# Reading a minibinder interface, substitution by substitution

The target is the UPF0125 protein HNQ86_000691 from Pseudomonadota, or possibly one domain of it.

Target sequence: MAESISVQVAYAAPDSVYLRDLRLPAGATVADALQACDLGQVLPALDVSALPVGIFSRKVGHDHRLRDGDRVELYRPLQLDPMQARRRRARGQDD

Starting binder: DNNLLGMSDEELVERVQEAVKSPEKREILDKGAREAVKEHPKFEKEIIKLKLLLLSGSPDAVGAMKKLLKKIKGNPKLHRMFLRTMIQVLQ

The two are predicted to dock like this:
Amino acid sequence: MAESISVQVAYAAPDSVYLRDLRLPAGATVADALQACDLGQVLPALDVSALPVGIFSRKVGHDHRLRDGDRVELYRPLQLDPMQARRRRARGQDD
Amino acid sequence: DNNLLGMSDEELVERVQEAVKSPEKREILDKGAREAVKEHPKFEKEIIKLKLLLLSGSPDAVGAMKKLLKKIKGNPKLHRMFLRTMIQVLQ
């Protein structure tokens, strides 16, 4: 009987990609995965609870139940002003 | 700056980011990325980063695409998978 599932959490920062494997109890939700990962510690300025999330590019809510092998994908908010985005991304193009 | 699709990396990113506003095209991009990661796991981070930046409409997708293409220059199978996926998304 499978008591746990393996999932990934992914977020693309300007200079890097956060990608972590997690083991969670069967029945765990997206919210549980976000609570279990250290993304908020690695990127303290990021409000993880406010980000849109998807499973393999399909947008889901934070209450979505995970399956073994799922990747929880966090997206940068789409409301960012293009002028602000251009100013802030300049350093990421030389990586 | 030209790729095998006859357009600049900047133009390719722009067209892909527009295309994936469609759920059908998002699914095509995702399936291509998942297959590429399965076949070539050492490129997982680069493939996932590019996919996420394309799906979010981020201007950083151009740099990510250039970096991935440079890294896979010596991997013709992965390069063909990349091109196949791009063609399918833009059809």

Every structure and binding outcome here comes from prediction rather than measurement.

## The target's strands and nearby loops

Would you expect changing binder Leu52 to Lys, Ser58 to Trp and Lys67 to Asn to destabilise the complex?

Result: Yes, it is predicted to be greatly destabilised, so the starting design remains the current lead. Leu52, in helix 4, nestles among target Ala10, Tyr11, Ala12, Glu73 and Tyr75. The variant cannot be placed reliably. Burying a charge may be costly, though the other substitutions could contribute.

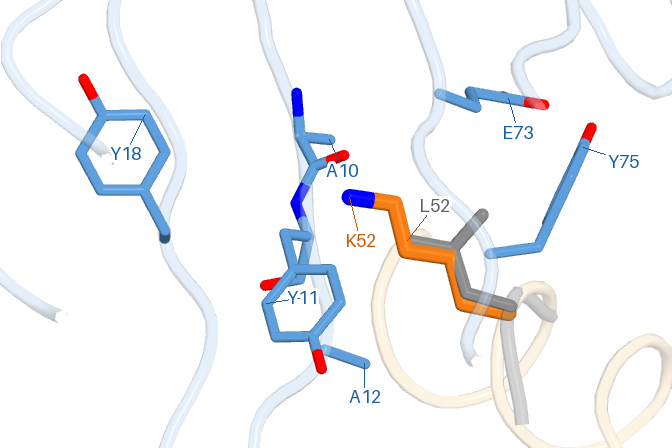
Leu52 to Lys near target Ala10, Tyr11, Ala12, Glu73 and Tyr75, with the old side chain gray, the new orange and target residues blue. In every panel, a dashed line is a polar contact in that particular model; the description keeps to bonds found in a majority of the models.

True or false: with Arg34 to Trp and Lys49 to Tyr, predicted binding is looser than the current lead's?

Result: True, it is modelled as far looser. Binder Arg34 rests against target Phe56, and binder Lys49 against target Ser16 and Val17. No dependable arrangement emerges, perhaps because bulky rings fit poorly where flexible chains lay.

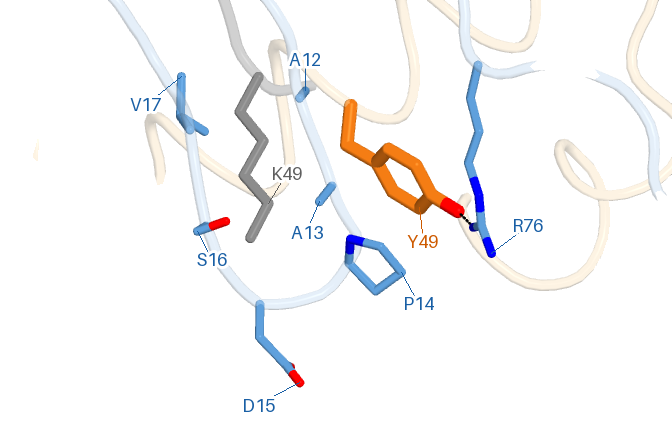
Lys49 to Tyr beside target Ala12 through Val17.

In your view, are Lys51 to Asn, Leu52 to Phe and Leu55 to Val together a gain or a loss?

Result: A large predicted loss, with the binding geometry unresolved. Binder Lys51 forms a salt bridge with target Glu73 and a hydrogen bond with target Ser57. Neutral Asn cannot keep that bridge, but two contacting leucines change too, so the cause is uncertain.

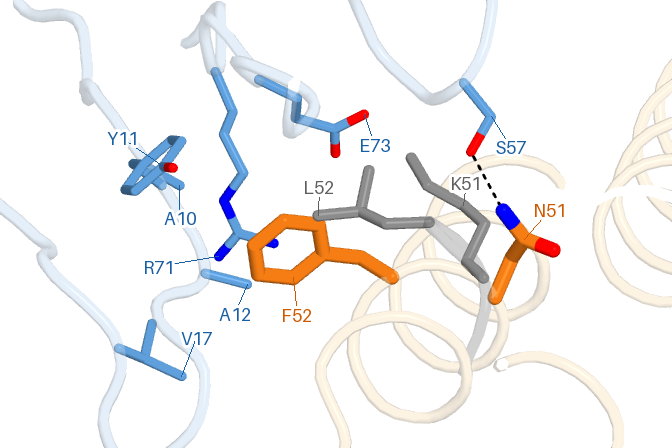
Leu52 to Phe and Lys51 to Asn near target Ala10, Ser57 and Glu73.

## Helix 4 and its surroundings

Which direction does predicted affinity move with Leu50 to Met and Ser56 to Asn?

Result: Upward in the model, and this variant becomes the current lead. At the end of helix 4, Ser56 only grazes target Arg76, whereas Asn56 lies against it and hydrogen-bonds to its backbone. That may explain the gain, although position 50, without steady target contact before or after, could act indirectly.

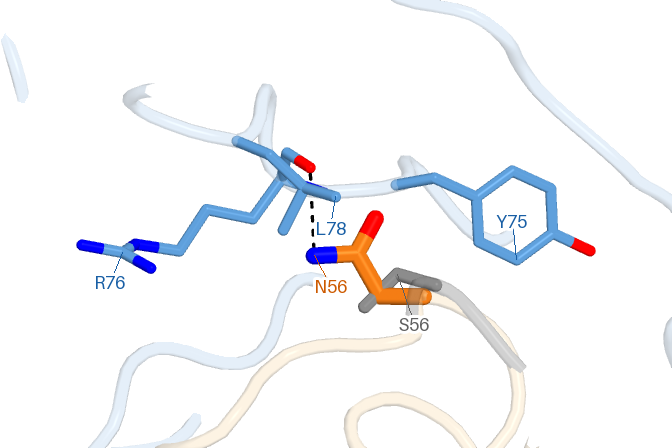
Ser56 to Asn beside target Tyr75, Arg76 and Leu78.

What do Lys21 to His, Lys49 to Leu and Leu52 to His do to binding?

Result: They sharply weaken predicted binding, leaving no trustworthy complex. In the current lead, Lys49 touches target Ala12, Pro14, Asp15 and Val17 and hydrogen-bonds to the Pro14 backbone, which a Leu side chain cannot do. Polar His may also suit Leu52's niche poorly.

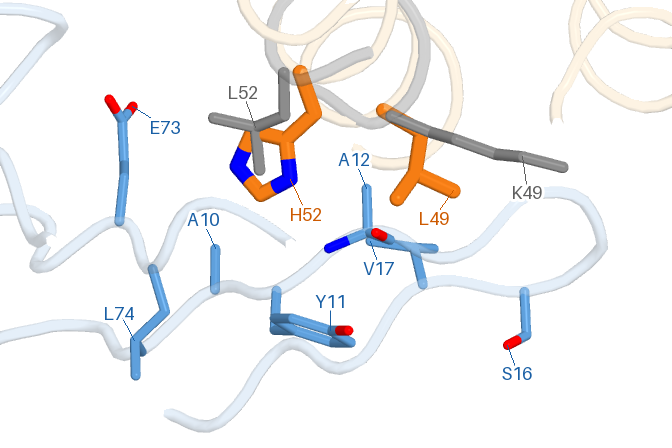
Lys49 to Leu and Leu52 to His near target Ala12, Val17 and Glu73.

Would you expect Lys45 to Ile and Ile48 to Thr to destabilise the complex?

Result: Yes, severely, by prediction. Binder Lys45 covers target Val17 and Leu19, while binder Ile48 meets target Leu19 and Arg71. The new contacts are unknown, but both substitutions may reduce coverage of this greasy strand surface.

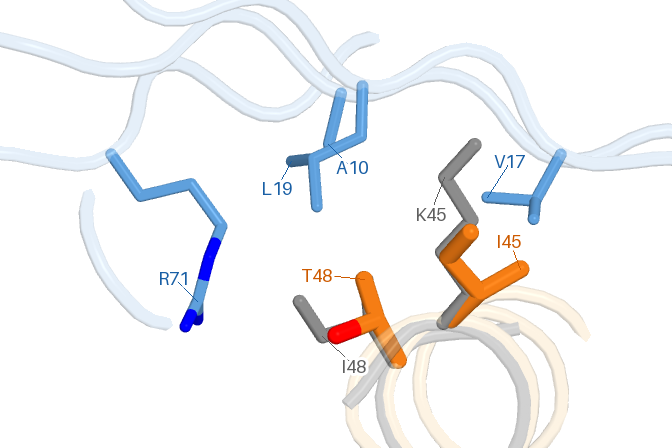
Ile48 to Thr and Lys45 to Ile near target Val17, Leu19 and Arg71.

True or false: Lys21 to Arg with Leu53 to Phe loosens predicted binding?

Result: True, the computed loss is large. Leu53 touches target Ala12; Phe also reaches Ala13 and Pro14, and binder Arg21 brushes target Gln79. The binder shifts, bringing its Asn56 against target Tyr75 but breaking its Glu44 hydrogen bond to target Gln8. Extra local contact may come at the expense of overall fit.

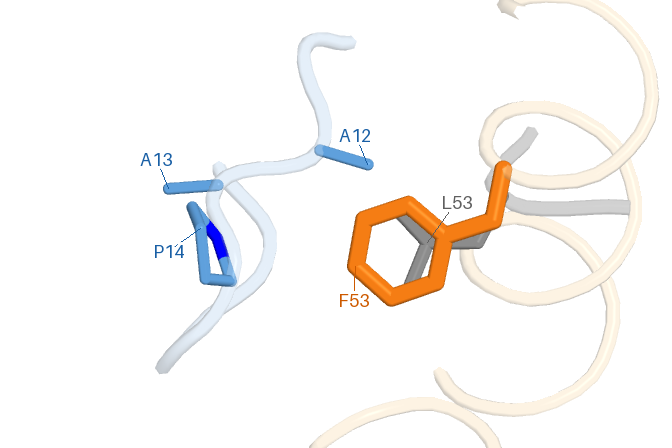
Leu53 to Phe beside target Ala12, Ala13 and Pro14.

Would you call Arg26 to Ser with Lys49 to Leu a gain or a loss?

Result: Seemingly a heavy loss in predicted binding. The replaced side chains hydrogen-bond to the target backbone, at Ser57 and Pro14 respectively. Without a credible structure for the variant, we cannot tell which substitution matters more.

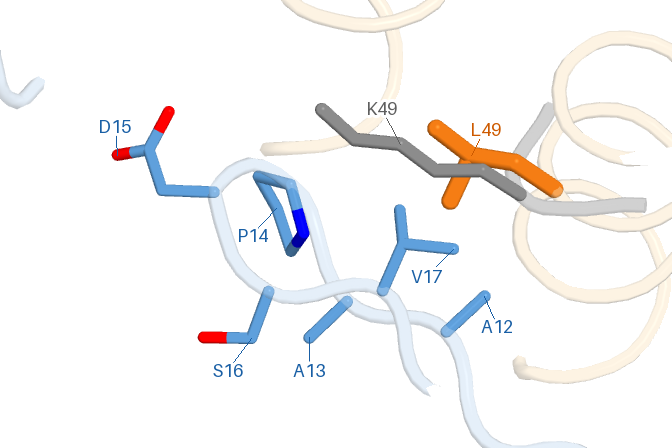
Lys49 to Leu beside target Ala12 through Val17.

Which way does predicted affinity move with Lys45 to Phe and Leu52 to Lys?

Result: Steeply downward, and the model finds no convincing placement. Position 45 presents a rigid ring where lysine lay along target Val17 and Leu19. Position 52 again brings charge into a largely nonpolar niche, a plausible cause that is not isolated here.

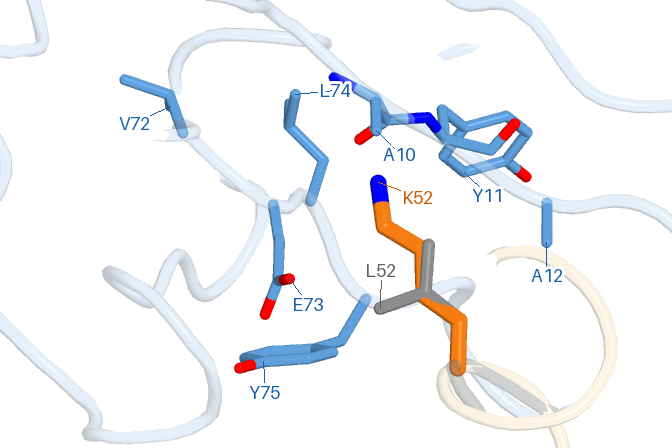
Leu52 to Lys near target Ala10, Ala12, Glu73 and Tyr75.

What do Asp1 to Ser, Glu14 to Lys and Asn56 to Val do to binding?

Result: They strengthen predicted binding, and all three enter the current lead. Val56 trades Asn's contacts with target Arg76 for contact with target Tyr75, whose ring plausibly suits a nonpolar neighbour. Binder positions 1 and 14 make no lasting target contact, though they do make the binder's net charge more positive.

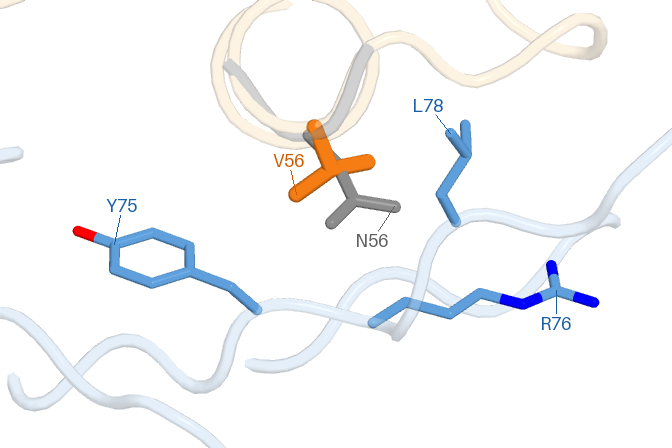
Asn56 to Val beside target Tyr75, Arg76 and Leu78.

## Around target Ser57 and Arg76

Would you expect Asp30 to Lys and Asp60 to Glu to destabilise the complex?

Result: Yes, it is predicted to be far less stable, with no clear geometry. Asp30, in binder helix 3, touches target Phe56 and hydrogen-bonds to target Ser57. Lys removes a like-charge pairing with target Glu73 but may forfeit that bond. Glu60 keeps its charge while adding length, which could also matter.

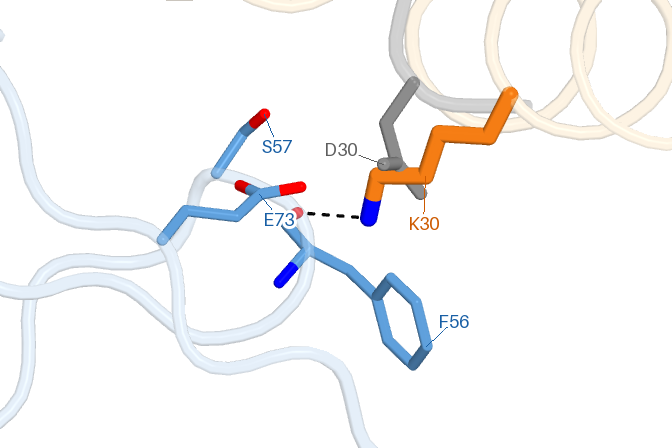
Asp30 to Lys near target Phe56, Ser57 and Glu73.

True or false: Ile48 to Trp with Asp60 to Trp loosens predicted binding?

Result: True, and by a wide computed margin. Asp60, in binder helix 5, touches target Pro14 and forms a salt bridge with target Arg76. Trp removes that charge and, at position 48, may crowd target Leu19 and Arg71, though no reliable structure shows this.

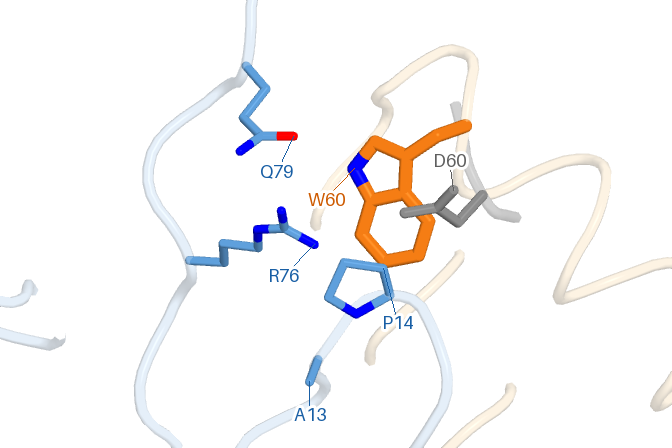
Asp60 to Trp near target Pro14, Arg76 and Gln79.

Do you judge Asp30 to Ser, Lys51 to Met and Leu55 to Gly a gain or a loss?

Result: A major predicted loss, with the binder's placement uncertain. All three original side chains meet target Ser57. Met cannot form the salt bridge to target Glu73, and Gly may also loosen helix 4.

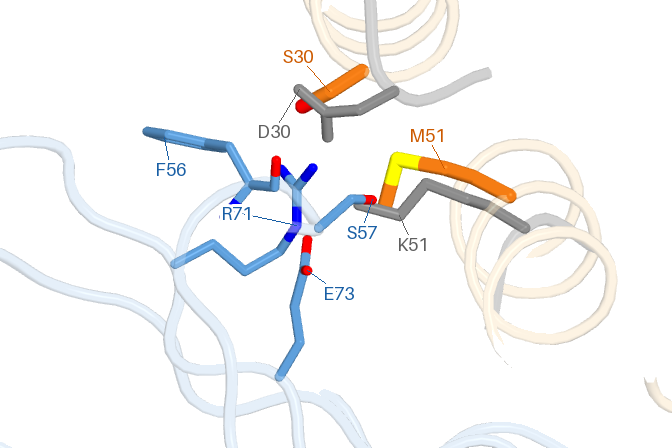
Asp30 to Ser and Lys51 to Met near target Ser57, Arg71 and Glu73.

Which direction does predicted affinity move with Leu55 to Asn alone?

Result: Far downward in the model. Leu55 leans on target Ser57. Asn instead hydrogen-bonds to that serine, while binder Asp30 and Lys51 both lose their bonds to it. A new polar partner seems to disrupt an existing network.

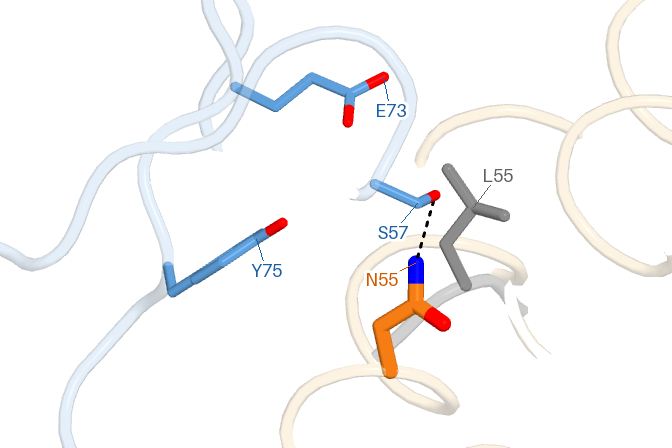
Leu55 to Asn near target Ser57, Glu73 and Tyr75.

## Along target Ala12 to Leu19

What do Lys45 to Val and Lys49 to Val do to binding?

Result: They greatly weaken predicted binding, and no well-defined complex appears. These binder lysines stretch across target Ser16, Val17 and Leu19. Valine is short and favors helices less, so both reach and helix stability may suffer.

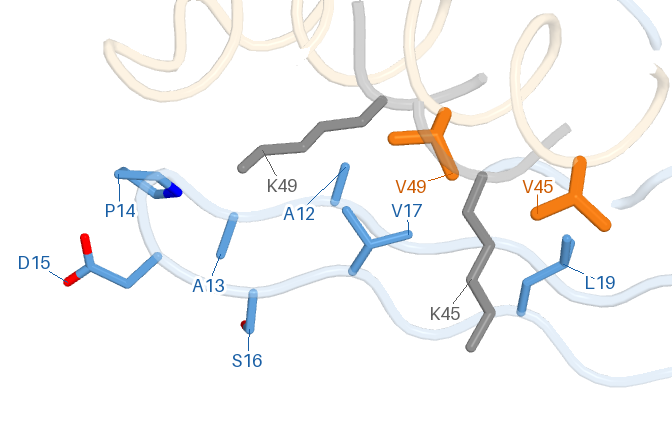
Lys49 to Val and Lys45 to Val near target Ser16, Val17 and Leu19.

Would you expect Arg34 to Lys and Lys45 to Asp to destabilise the complex?

Result: Yes, the predicted destabilisation is large, and the new contacts are indeterminate. Asp lacks the long carbon chain that binder Lys45 lays over target Val17 and Leu19. The milder substitution at 34 might also disturb contact with target Phe56.

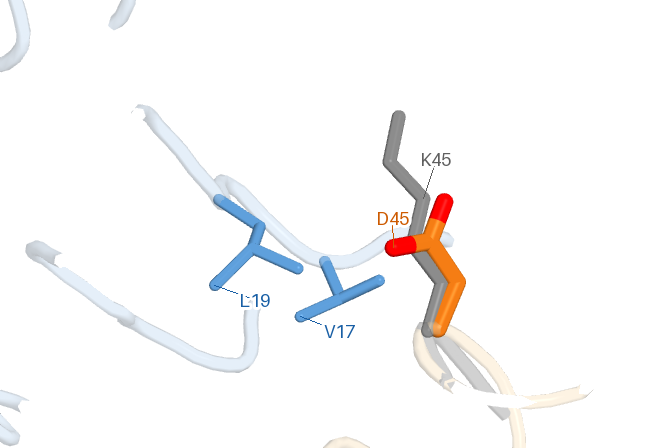
Lys45 to Asp beside target Val17 and Leu19.

True or false: Lys42 to Glu with Lys49 to His loosens predicted binding?

Result: False; it is modelled as tighter, and both join the current lead. Where Lys49 touches target Ser16 and Val17, His also reaches Ala12 and Asp15 and hydrogen-bonds to the Ala13 and Ser16 backbones. Its compact polar ring may offer a fit that Tyr, Leu and Val lack. Binder loop position 42 makes no steady contact either way, but its charge reversal could contribute.

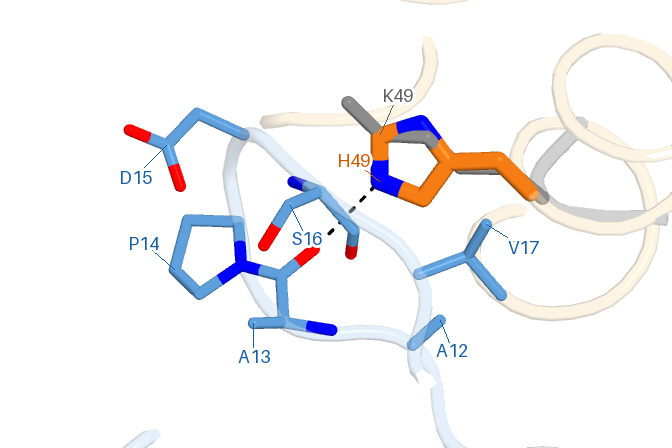
Lys49 to His beside target Ala12 through Val17.

## Helix 3 and the target's Ser57 loop

In your view, is Arg26 to Thr a gain or a loss?

Result: A predicted gain, carried into the current lead. Arg's hydrogen bond to the target Ser57 backbone gives way to Thr resting against that residue, and binder Leu52 loses contact with target Tyr11. These contacts do not readily explain the improvement.

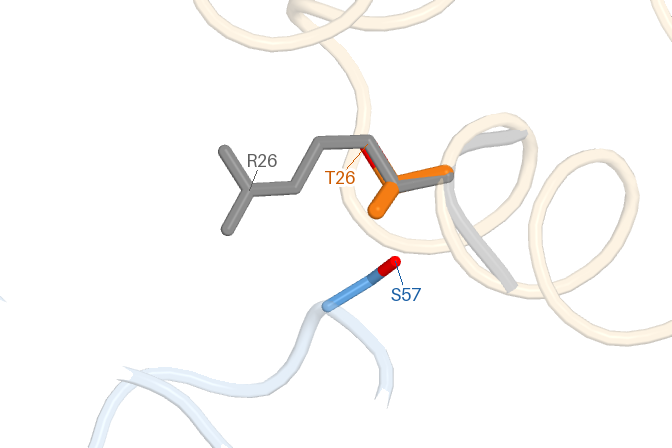
Arg26 to Thr beside target Ser57.

Which way does predicted affinity move with Asp30 to Gln?

Result: Sharply downward, with no reliably modelled complex. Despite the nearby negative charge of target Glu73, Asp is preferred. Since variants carrying Lys or Ser here also fare badly, its short carboxylate may be particularly suited to bonding with target Ser57.

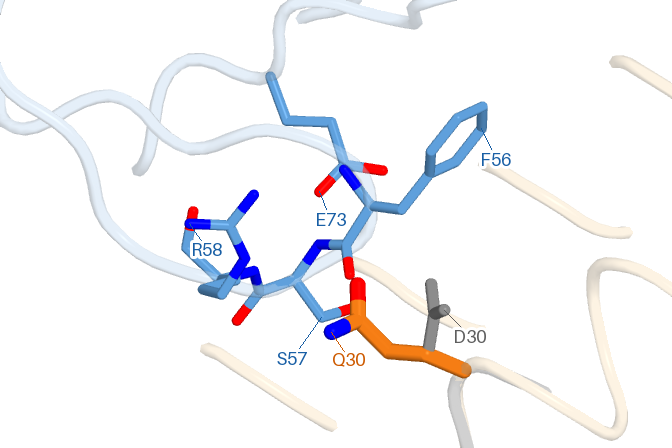
Asp30 to Gln near target Phe56, Ser57, Arg58 and Glu73.

## The whole interface

The best design is the Arg26 to Thr variant, which also carries Asp1 to Ser, Glu14 to Lys, Lys42 to Glu, Lys49 to His, Leu50 to Met and Ser56 to Val (by way of Asn). Its interface is confidently modelled, and it is predicted to bind far better than the start.

Final binder: SNNLLGMSDEELVKRVQEAVKSPEKTEILDKGAREAVKEHPEFEKEIIHMKLLLLVGSPDAVGAMKKLLKKIKGNPKLHRMFLRTMIQVLQ

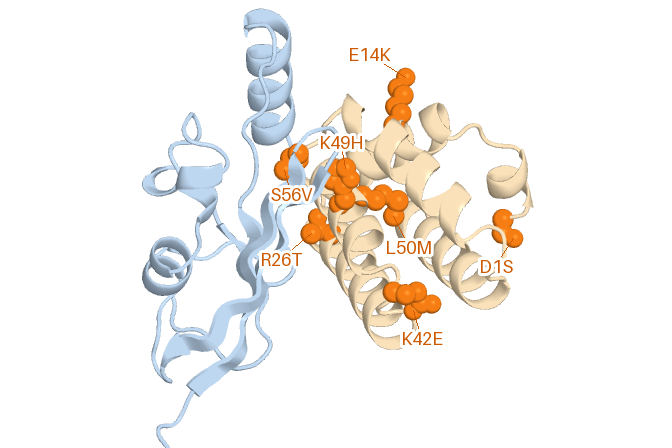
The final complex, with the target pale blue, the binder pale orange and side chains that differ from the start as orange spheres.

So what does this target want? Along its strands, the predictions favor aliphatic binder residues Ile48, Leu52 and Leu53, a long Lys45, and Glu44 bonding to target Gln8. They also favor compact, polar His49 against the target backbone, nonpolar Val56 against target Tyr75, and binder Ser58 and Asp60 engaging target Arg76. These preferences are tentative, resting on combined substitutions or on contacts alone.

The evidence is cleanest around target Ser57, where single substitutions favor binder Thr26, Asp30 and Leu55. Beside them, binder Lys51 links target Ser57 and Glu73, and binder Arg34 covers target Phe56.

The predictions argue against charge or rings at binder position 52, larger rings at 48 and 53, shorter side chains at 45, and a polar residue at 55 that competes with the existing hydrogen bonds to target Ser57.